Target, an EF-hand domain-containing protein from Glomeraceae (possibly a single domain of it): MSLNNNNISNDDENFLKDFLKDFYRQIIKIENYKKIENILIDWIKDYFIIKEKNSLMILQLMENHEEKENWFSSLIGFFYEFDIDDNNIMDKNKSLNFYLLSINNYKDKKLNSMYQLLNIIISKYLLSFYYYKDIISL

Starting binder, a nanobody (VHH): QVQLVESGGGLVQAGGSLRLSCVVSGSTFSDDDYGWYRQAPGKQRELVAAILVLGITEYVDSVKGRFTISKDNAKKTVYLQMNSLKPEDTADYFCNLFSLSYPNLEVWGQGTQVTVSS

The two are predicted to dock like this:
Amino acid sequence: MSLNNNNISNDDENFLKDFLKDFYRQIIKIENYKKIENILIDWIKDYFIIKEKNSLMILQLMENHEEKENWFSSLIGFFYEFDIDDNNIMDKNKSLNFYLLSINNYKDKKLNSMYQLLNIIISKYLLSFYYYKDIISL
Amino acid sequence: QVQLVESGGGLVQAGGSLRLSCVVSGSTFSDDDYGWYRQAPGKQRELVAAILVLGITEYVDSVKGRFTISKDNAKKTVYLQMNSLKPEDTADYFCNLFSLSYPNLEVWGQGTQVTVSS
């Protein structure tokens, strides 16, 4: 019911929560920082094929979610950084703003849910790779 | 029918220590994330510490270096060791199971009160 503003189903809510959890599992296991972005992109593509999901639709579900900023800003930023399925949505400034949003919200030093904690951890990883690749892209 | 039972709260002087325990029943235990939350009167509940799969631990800044979360798989127990306690740590403390395997399974305990006197 929490996302039933525009026909968000319980199945869609559960999928978004599972996607966040599973992406977190992937990012914490990766040790090769030079390949981390390609590994994550390939993982998402396979994940959506297996789960029979459309990536643009999932992005829209996350952007319309009540907890968009607190739970999903990391994933939203990643979709704008890499344009996973070539939907012509790439926007590096928007992706950076989304990564910083979860971290800036934490500056009040209050965490209300585990989803928020996962989002912050993911944003910190993605932000560090964002800046690192700018340095080494020469 | 997963159940969480917190214990170990009480009254303690500032600078003192307490260890909170959260006994988990009805779960396999090892594949779940756990968190300790606290709620002071008139405040929103906040996550204080988390112990995630693979043993990763996270803390809010206000407790880093003072609090340690851990678990004992044999006893199916999550601990929060609280050292160098301050009056602002006064709150009800709640254990939370956050399942990575079941999207809607979050289980809360009844809480245990911690009061830190100056």
């Amino acid at each position: 019911m929490s996302l039933n503003n525009n026909n968000i189903s319980n199945d869609d809510e559960n999928f978004l929560k599972d996607f966040l959890k599973d992406f977190y599992r992937q990012i914490i296991k990766i040790e090769n920082y030079k390949k981390i972005e390609n590994i994550l992109i390939d993982w998402i593509k396979d994940y959506f094929i297996i789960k029979e999901k459309n990536s643009l639709m999932i992005l829209q579900l996350m952007e319309n979610h009540e907890e968009k900023e607190n739970w999903f800003s990391s994933l939203i930023g990643f979709f704008y950084e890499f344009d996973i399925d070539d939907n012509n949505i790439m926007d590096k400034n928007k992706s950076l703003n989304f990564y910083l949003l979860s971290i800036n919200n934490y500056k009040d030093k209050k965490l209300n849910s585990m989803y928020q904690l996962l989002n912050i951890i993911i944003s910190k990883y993605l932000l560090s790779f964002y800046y690192y690749k700018d340095i080494i892209s020469l | 029918q997963v159940q969480l039972v917190e214990s170990g709260g009480g009254l303690v002087q500032a600078g003192g220590s307490l260890r909170l325990s959260c006994v988990v029943s009805g779960s396999t235990f090892s594949d779940d994330d756990y968190g300790w939350y606290r709620q002071a009167p008139g405040k929103q509940r906040e996550l204080v510490a988390a112990i995630l799969v693979l043993g990763i631990t996270e803390y809010v800044d206000s407790v880093k270096g003072r609090f340690t979360i851990s678990k004992d798989n044999a006893k199916k127990t999550v601990y929060l060791q609280m050292n160098s306690l301050k009056p602002e740590d006064t709150a009800d403390y709640f254990c939370n199971l956050f399942s990575l395997s079941y999207p809607n399974l979050e289980v809360w305990g009844q809480g245990t009160q911690v009061t830190v006197s100056s």

The site was largely helical. One stretch of the target presented polar Asn14, Asp18, Lys21 and Arg25 along with Tyr24 and Ile28. Another offered the hydrophobic Met114, Tyr115, Leu117, Leu118 and Ile121, preceded by a loop from Lys110 to Ser113. Numbering is sequential along each chain and follows no antibody scheme.

In the starting design, the binder's CDR3 lay along target Asn14 to Arg25, with its Phe98 also reaching Met114 and Tyr115. CDR2 covered much of the hydrophobic surface, while framework residues Tyr37 and Leu47 met the target's loop. All structures were computer models, and every effect on binding was a prediction drawn from them rather than a measurement.

The first trial, Tyr102→Arg/Leu105→Tyr in the binder's CDR3, improved predicted binding. Tyr102 had only grazed target Lys21, whereas Arg102 hydrogen-bonded to it through the binder's backbone. Position 105 had no lasting target contact with either side chain. The loop may have settled more favorably, but neither substitution could be credited alone. Both were carried forward.

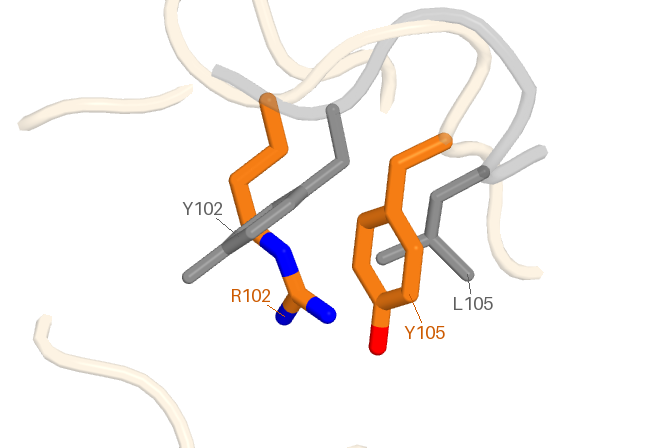
Tyr102→Arg/Leu105→Tyr, with no target residue near enough to draw; in the close-ups, old side chains are gray, new ones orange and target residues blue. Throughout, dashed lines are the polar contacts of just the one model drawn; a bond that most other predictions lack is treated as absent in the text.

With Leu52→His in CDR2, predicted binding was greatly reduced. The leucine had rested against target Tyr24, and the histidine lay against Leu117 and Ile121 instead. A polar imidazole ring was probably a poor fit among these hydrophobic side chains, so leucine stayed.

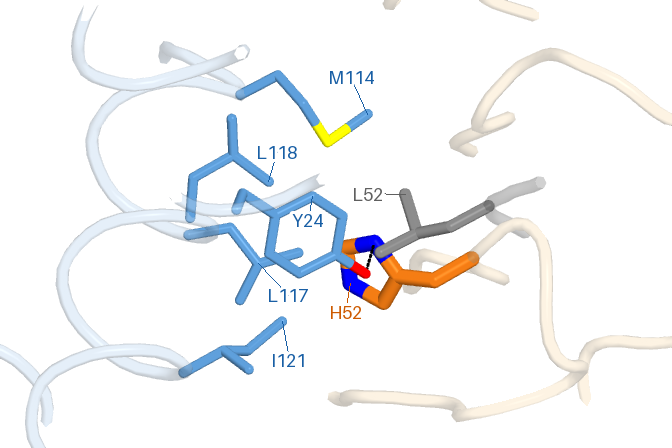
Leu52→His with target Tyr24, Met114, Leu117, Leu118 and Ile121.

Ala50→Ser, also in CDR2, left predicted binding essentially unchanged. Alanine had sat against target Met114, while serine only brushed Met114 and Leu117. The position appeared to have room for a hydroxyl without profiting from it, and the substitution was not kept.

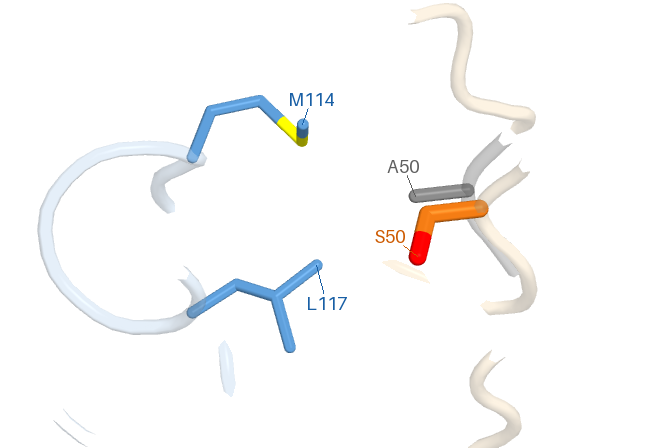
Ala50→Ser beside target Met114 and Leu117.

The next trial combined Glu58→Lys/Leu100→Ile, and predicted binding was sharply reduced. The binder's Glu58 in CDR2 had lain across target Leu117 and Ile121, and its Leu100 in CDR3 against Arg25. The variant could not be placed reliably on the target, so its contacts were unknown. Either the charge reversal or isoleucine's branching next to the backbone might have been responsible. Both were dropped.

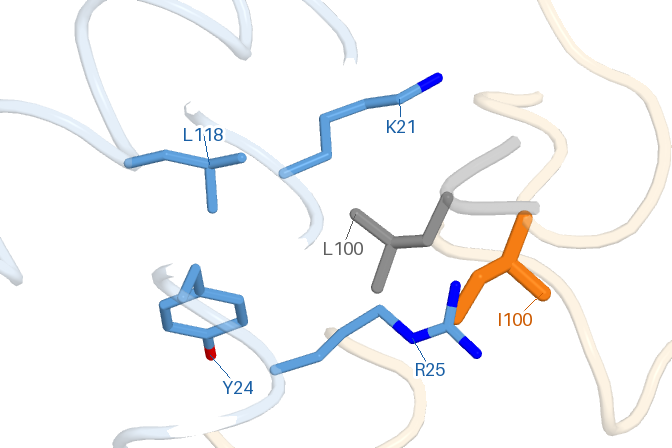
Leu100→Ile, with the variant overlaid on the earlier design's pose, near target Lys21, Tyr24, Arg25 and Leu118.

Predicted binding was about the same after Tyr59→Phe in CDR2. Both residues hydrogen-bonded to target Tyr106 through their backbone, which probably explained why the tyrosine hydroxyl was dispensable. The best design so far retained Tyr59.

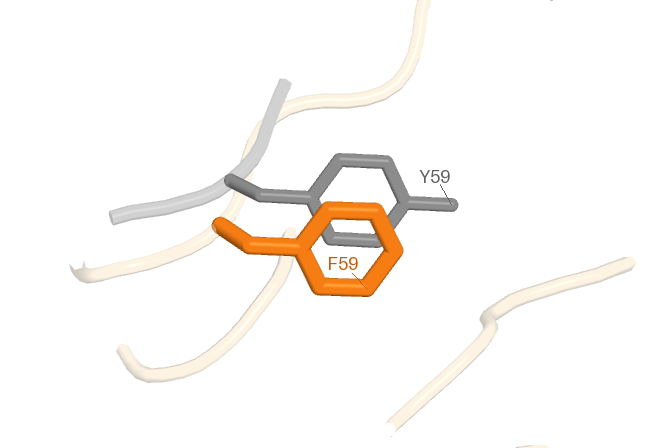
Tyr59→Phe, with no target residue close enough to be shown.

Phe98→His/Ser101→Ala in CDR3 greatly reduced predicted binding and was discarded. Phe98 had bridged the two parts of the site, touching target Lys21, Met114, Tyr115 and Leu118, while Ser101 had been at the fringe of Arg25. No dependable model of the new complex emerged. A polar ring at such a central hydrophobic contact was the likelier cause, although the trial did not separate the substitutions.

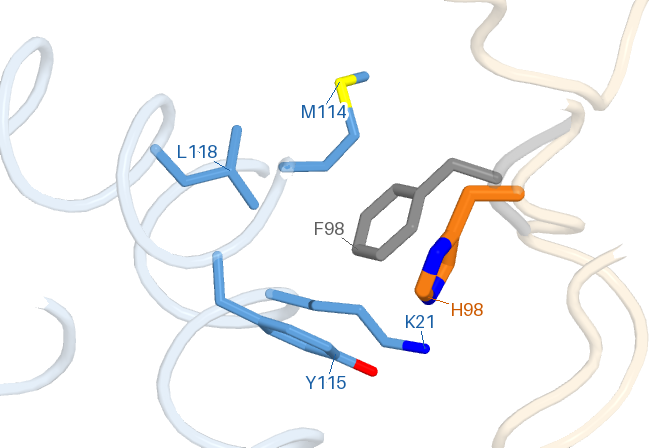
Phe98→His, with the variant superposed on the earlier design's pose, among target Lys21, Met114, Tyr115 and Leu118.

For Phe98→Leu alone, predicted binding was effectively unchanged. Leucine kept target Lys21 and Tyr115 but gave up Met114 and Leu118. Elsewhere, binder Tyr37 reached target Met114, binder Leu52 reached Leu117, and the backbone of binder Asn104 bonded to Asp18, while the binder's Leu47 and Leu100 lost their respective contacts with target Leu117 and Arg25. A smaller hydrophobic residue thus seemed adequate, perhaps because its neighbors adjusted. Phe98 was retained.

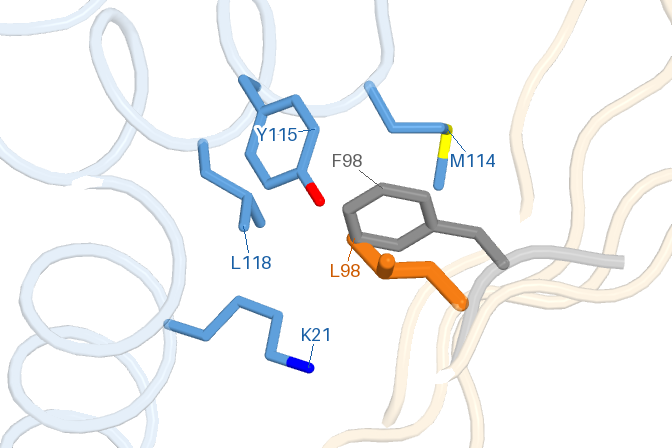
Phe98→Leu with target Lys21, Met114, Tyr115 and Leu118.

After Leu52→Pro/Tyr59→Gln in CDR2, predicted binding was severely reduced, and the pair was set aside. Leu52 had contacted target Tyr24, and the backbone of Tyr59 had bonded to target Tyr106, but the variant's position on the target was too uncertain to read. Proline restricts the backbone and lacks an amide hydrogen, so it may have distorted CDR2. Losing the ring at position 59 could also have contributed.

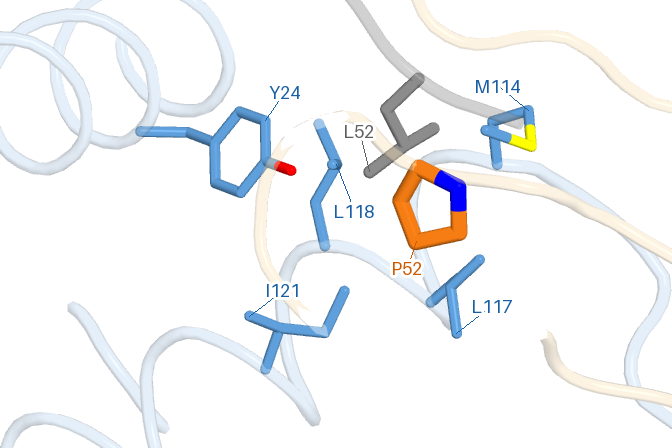
Leu52→Pro near target Tyr24, Met114, Leu117, Leu118 and Ile121.

A trial of Ile56→Arg in CDR2 gave improved predicted binding. The isoleucine had been only loosely in touch with target Tyr24 and Ile28, whereas arginine lay against Ile121. Its long aliphatic stem could plausibly cover that hydrophobic residue while leaving the charged tip in water. Binder Tyr37 also gained contact with target Ser113, and binder Asn104 formed hydrogen bonds to Tyr115 and, through its backbone, to Asp18. Arg56 joined the best design so far.

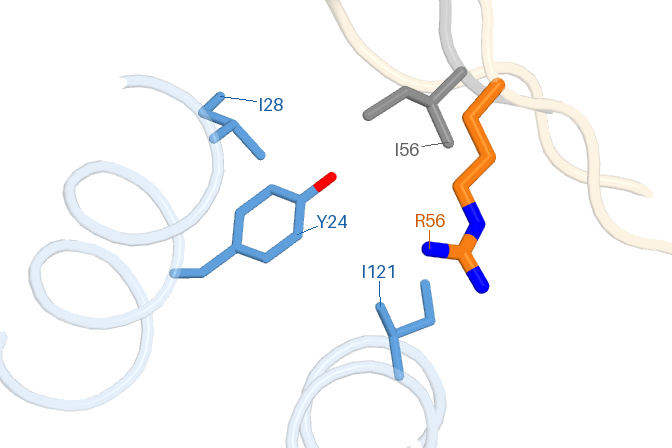
Ile56→Arg with target Tyr24, Ile28 and Ile121.

Arg102→Ser in CDR3 made little difference to predicted binding. The backbone hydrogen bond to target Lys21 disappeared, and serine merely skimmed Asp18. Target Arg25 gained a salt bridge with binder Asp33, a hydrogen bond with the backbone of binder Asp31 and contact with binder Val53. Meanwhile the binder's Asp33, Tyr37 and Tyr59 parted from target Met114, Asn112 and Tyr106, respectively. These gains and losses may have balanced, and arginine did not appear essential at 102, though it was kept.

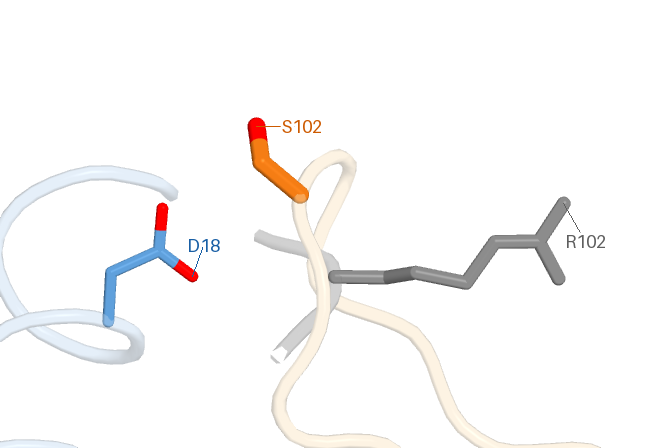
Arg102→Ser near target Asp18, with the old binder overlaid on the new pose.

Predicted binding held roughly level with Asp33→Asn/Asn104→Ser. In CDR1, Asn33 touched target Met114 as the aspartate had. In CDR3, Ser104 preserved the hydrogen bond to target Asn14 and the backbone bond to Asp18, and traded the bond to Tyr115 for another to Asp18. The binder's Leu47 and Ala50 lost contact with Met114. Serine seemed able to take over much of asparagine's polar role, but the pair was not adopted.

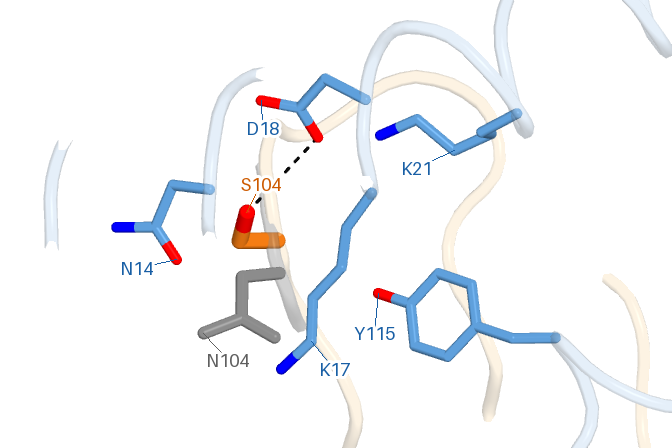
Asn104→Ser with target Asn14, Lys17, Asp18, Lys21 and Tyr115.

Ser99→Asn in CDR3 reduced predicted binding, although the backbone hydrogen bond from this position to target Lys21 survived. The binder's Leu100 and Pro103 gained contacts with target Lys21 and Asp18, respectively. However, binder Tyr37 came away from target Asn112 and Ser113, and binder Asn104 lost its backbone bond to Asp18. The larger side chain may have shifted CDR3 and, with it, the seating of the framework. Serine stayed.

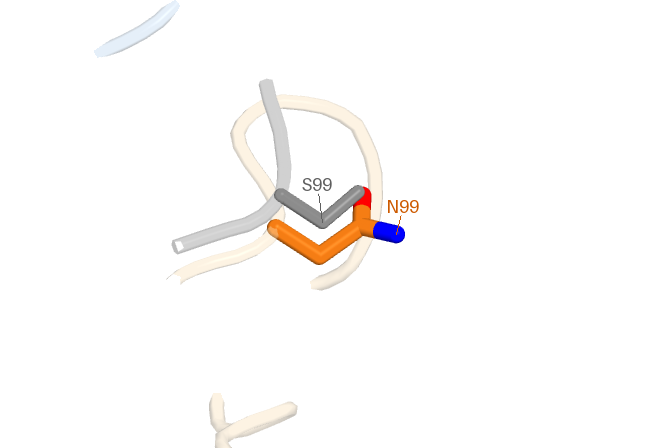
Ser99→Asn, with no target residue within drawing distance.

Following Leu100→Gln in CDR3, predicted binding was much as before. Leucine had touched both Tyr24 and Arg25 of the target, and glutamine kept only Arg25. A neutral, flexible side chain of similar size was apparently acceptable here even without the Tyr24 contact. The best design so far kept its leucine.

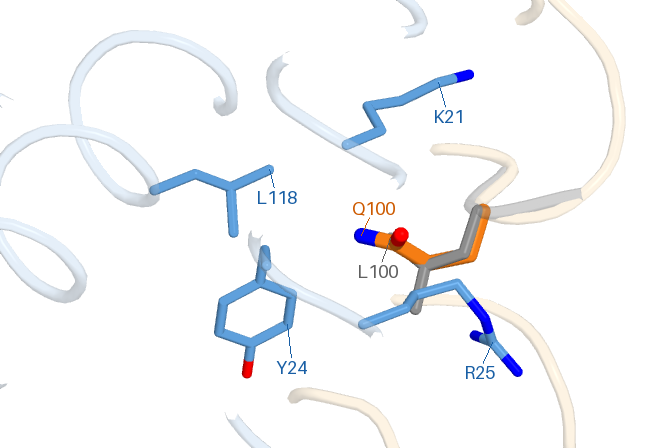
Leu100→Gln beside target Lys21, Tyr24, Arg25 and Leu118.

Predicted binding was reduced by Arg56→Gly in CDR2. Arginine had covered target Ile121, but glycine made no persistent contact, and the hydrogen bond between binder Asn104 and target Tyr115 also vanished. This supported the idea that position 56 benefited from a side chain reaching Ile121, although glycine may also have loosened the loop. Arg56 remained.

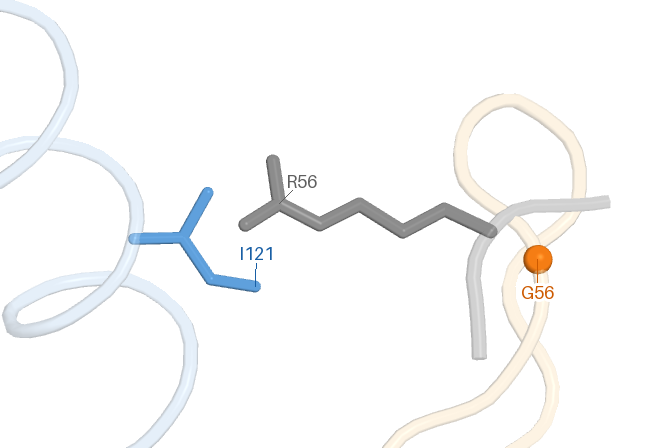
Arg56→Gly next to target Ile121.

With Leu100→Arg, predicted binding was reduced, and the substitution was rejected. The new side chain still touched target Arg25, but it left Tyr24 and brought two positive charges close together. Binder Val60 gained target Leu111, while the binder's Asp33, Tyr37 and Tyr59 lost target Met114, Asn112 and Tyr106, respectively. Since neutral glutamine had given up Tyr24 at no evident cost, charge repulsion was the more plausible explanation.

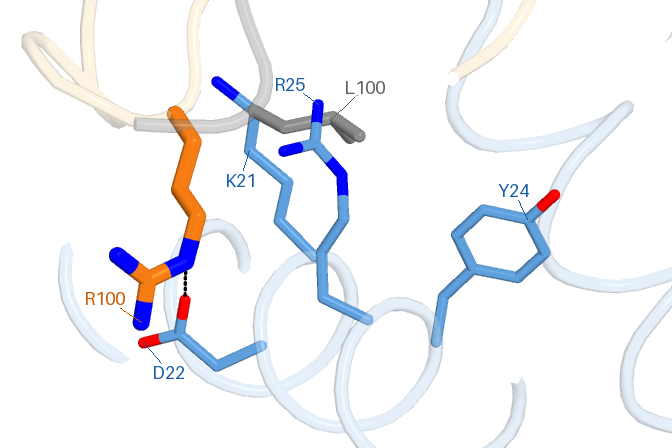
Leu100→Arg with target Lys21, Asp22, Tyr24 and Arg25.

The pair Tyr59→Phe/Leu100→Phe reduced predicted binding and was not carried forward. Binder Phe59 only glanced off target Tyr106, without the backbone hydrogen bond, and binder Phe100 touched Arg25 but not Tyr24. Binder Tyr37 also lost target Asn112. Tyr59→Phe had been neutral alone, so the bulky ring at 100 was the likelier cause, though that comparison came from a design that did not yet carry Arg56.

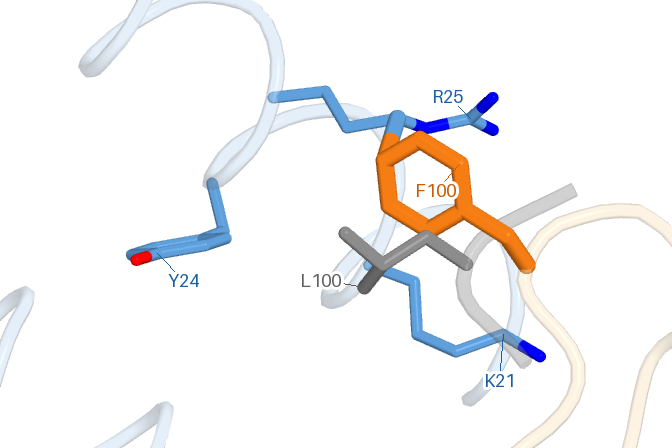
Leu100→Phe near target Lys21, Tyr24 and Arg25.

Asp33→Ile in CDR1 improved predicted binding and was kept. Both residues touched target Met114, but isoleucine offered the methionine a hydrophobic partner and probably avoided the cost of shielding a carboxylate from water. Asparagine had brought no gain when tried with Ser104, hinting that hydrophobicity mattered beyond removal of the charge. Binder Leu52 gained contacts with target Tyr24 and Ile121, while binder Asn104 lost its hydrogen bond to Tyr115, which was evidently not essential.

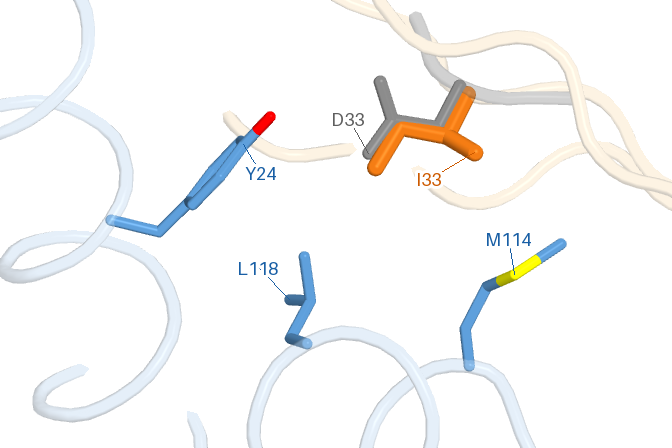
Asp33→Ile with target Tyr24, Met114 and Leu118.

The best design overall carried Asp33→Ile/Ile56→Arg/Tyr102→Arg/Leu105→Tyr. Its predicted binding was greatly improved over the start, and its interface was modelled with confidence.

Final sequence: QVQLVESGGGLVQAGGSLRLSCVVSGSTFSDDIYGWYRQAPGKQRELVAAILVLGRTEYVDSVKGRFTISKDNAKKTVYLQMNSLKPEDTADYFCNLFSLSRPNYEVWGQGTQVTVSS

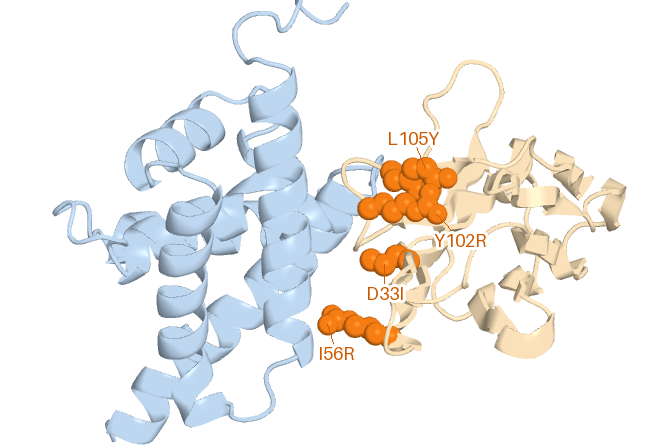
The whole final complex, with the target in pale blue, the binder in pale orange and the side chains that differ from the start as orange spheres.

The predictions favored hydrophobic cover for the target surface formed by Tyr24, Met114, Tyr115, Leu117, Leu118 and Ile121. On the binder, that meant isoleucine at 33, a small residue at 50, leucine at 52, and phenylalanine or leucine at 98. A long side chain at 56 helped, with arginine reaching target Ile121. Binder Glu58 lay over the same patch, though it was never varied alone. Also untested alone or at all were the framework contacts of binder Tyr37, Glu46 and Leu47 with target Lys110 to Met114, so their importance could only be inferred from the models.

Along the target's polar stretch, the predictions favored a small serine at binder position 99, whose backbone bonded to Lys21, and a medium-sized neutral residue such as leucine or glutamine at 100, beside Arg25. Position 102 accepted arginine or serine, 104 appeared to accept asparagine or serine as a hydrogen-bonding partner for target Asn14, and 59 tolerated either tyrosine or phenylalanine.

They disfavored histidine at binder position 52, glycine at 56, asparagine at 99, and arginine at 100 facing target Arg25. Proline at 52, lysine at 58, glutamine at 59, histidine at 98, isoleucine or phenylalanine at 100 and alanine at 101 appeared only in pairs that reduced predicted binding, so their individual effects remained uncertain.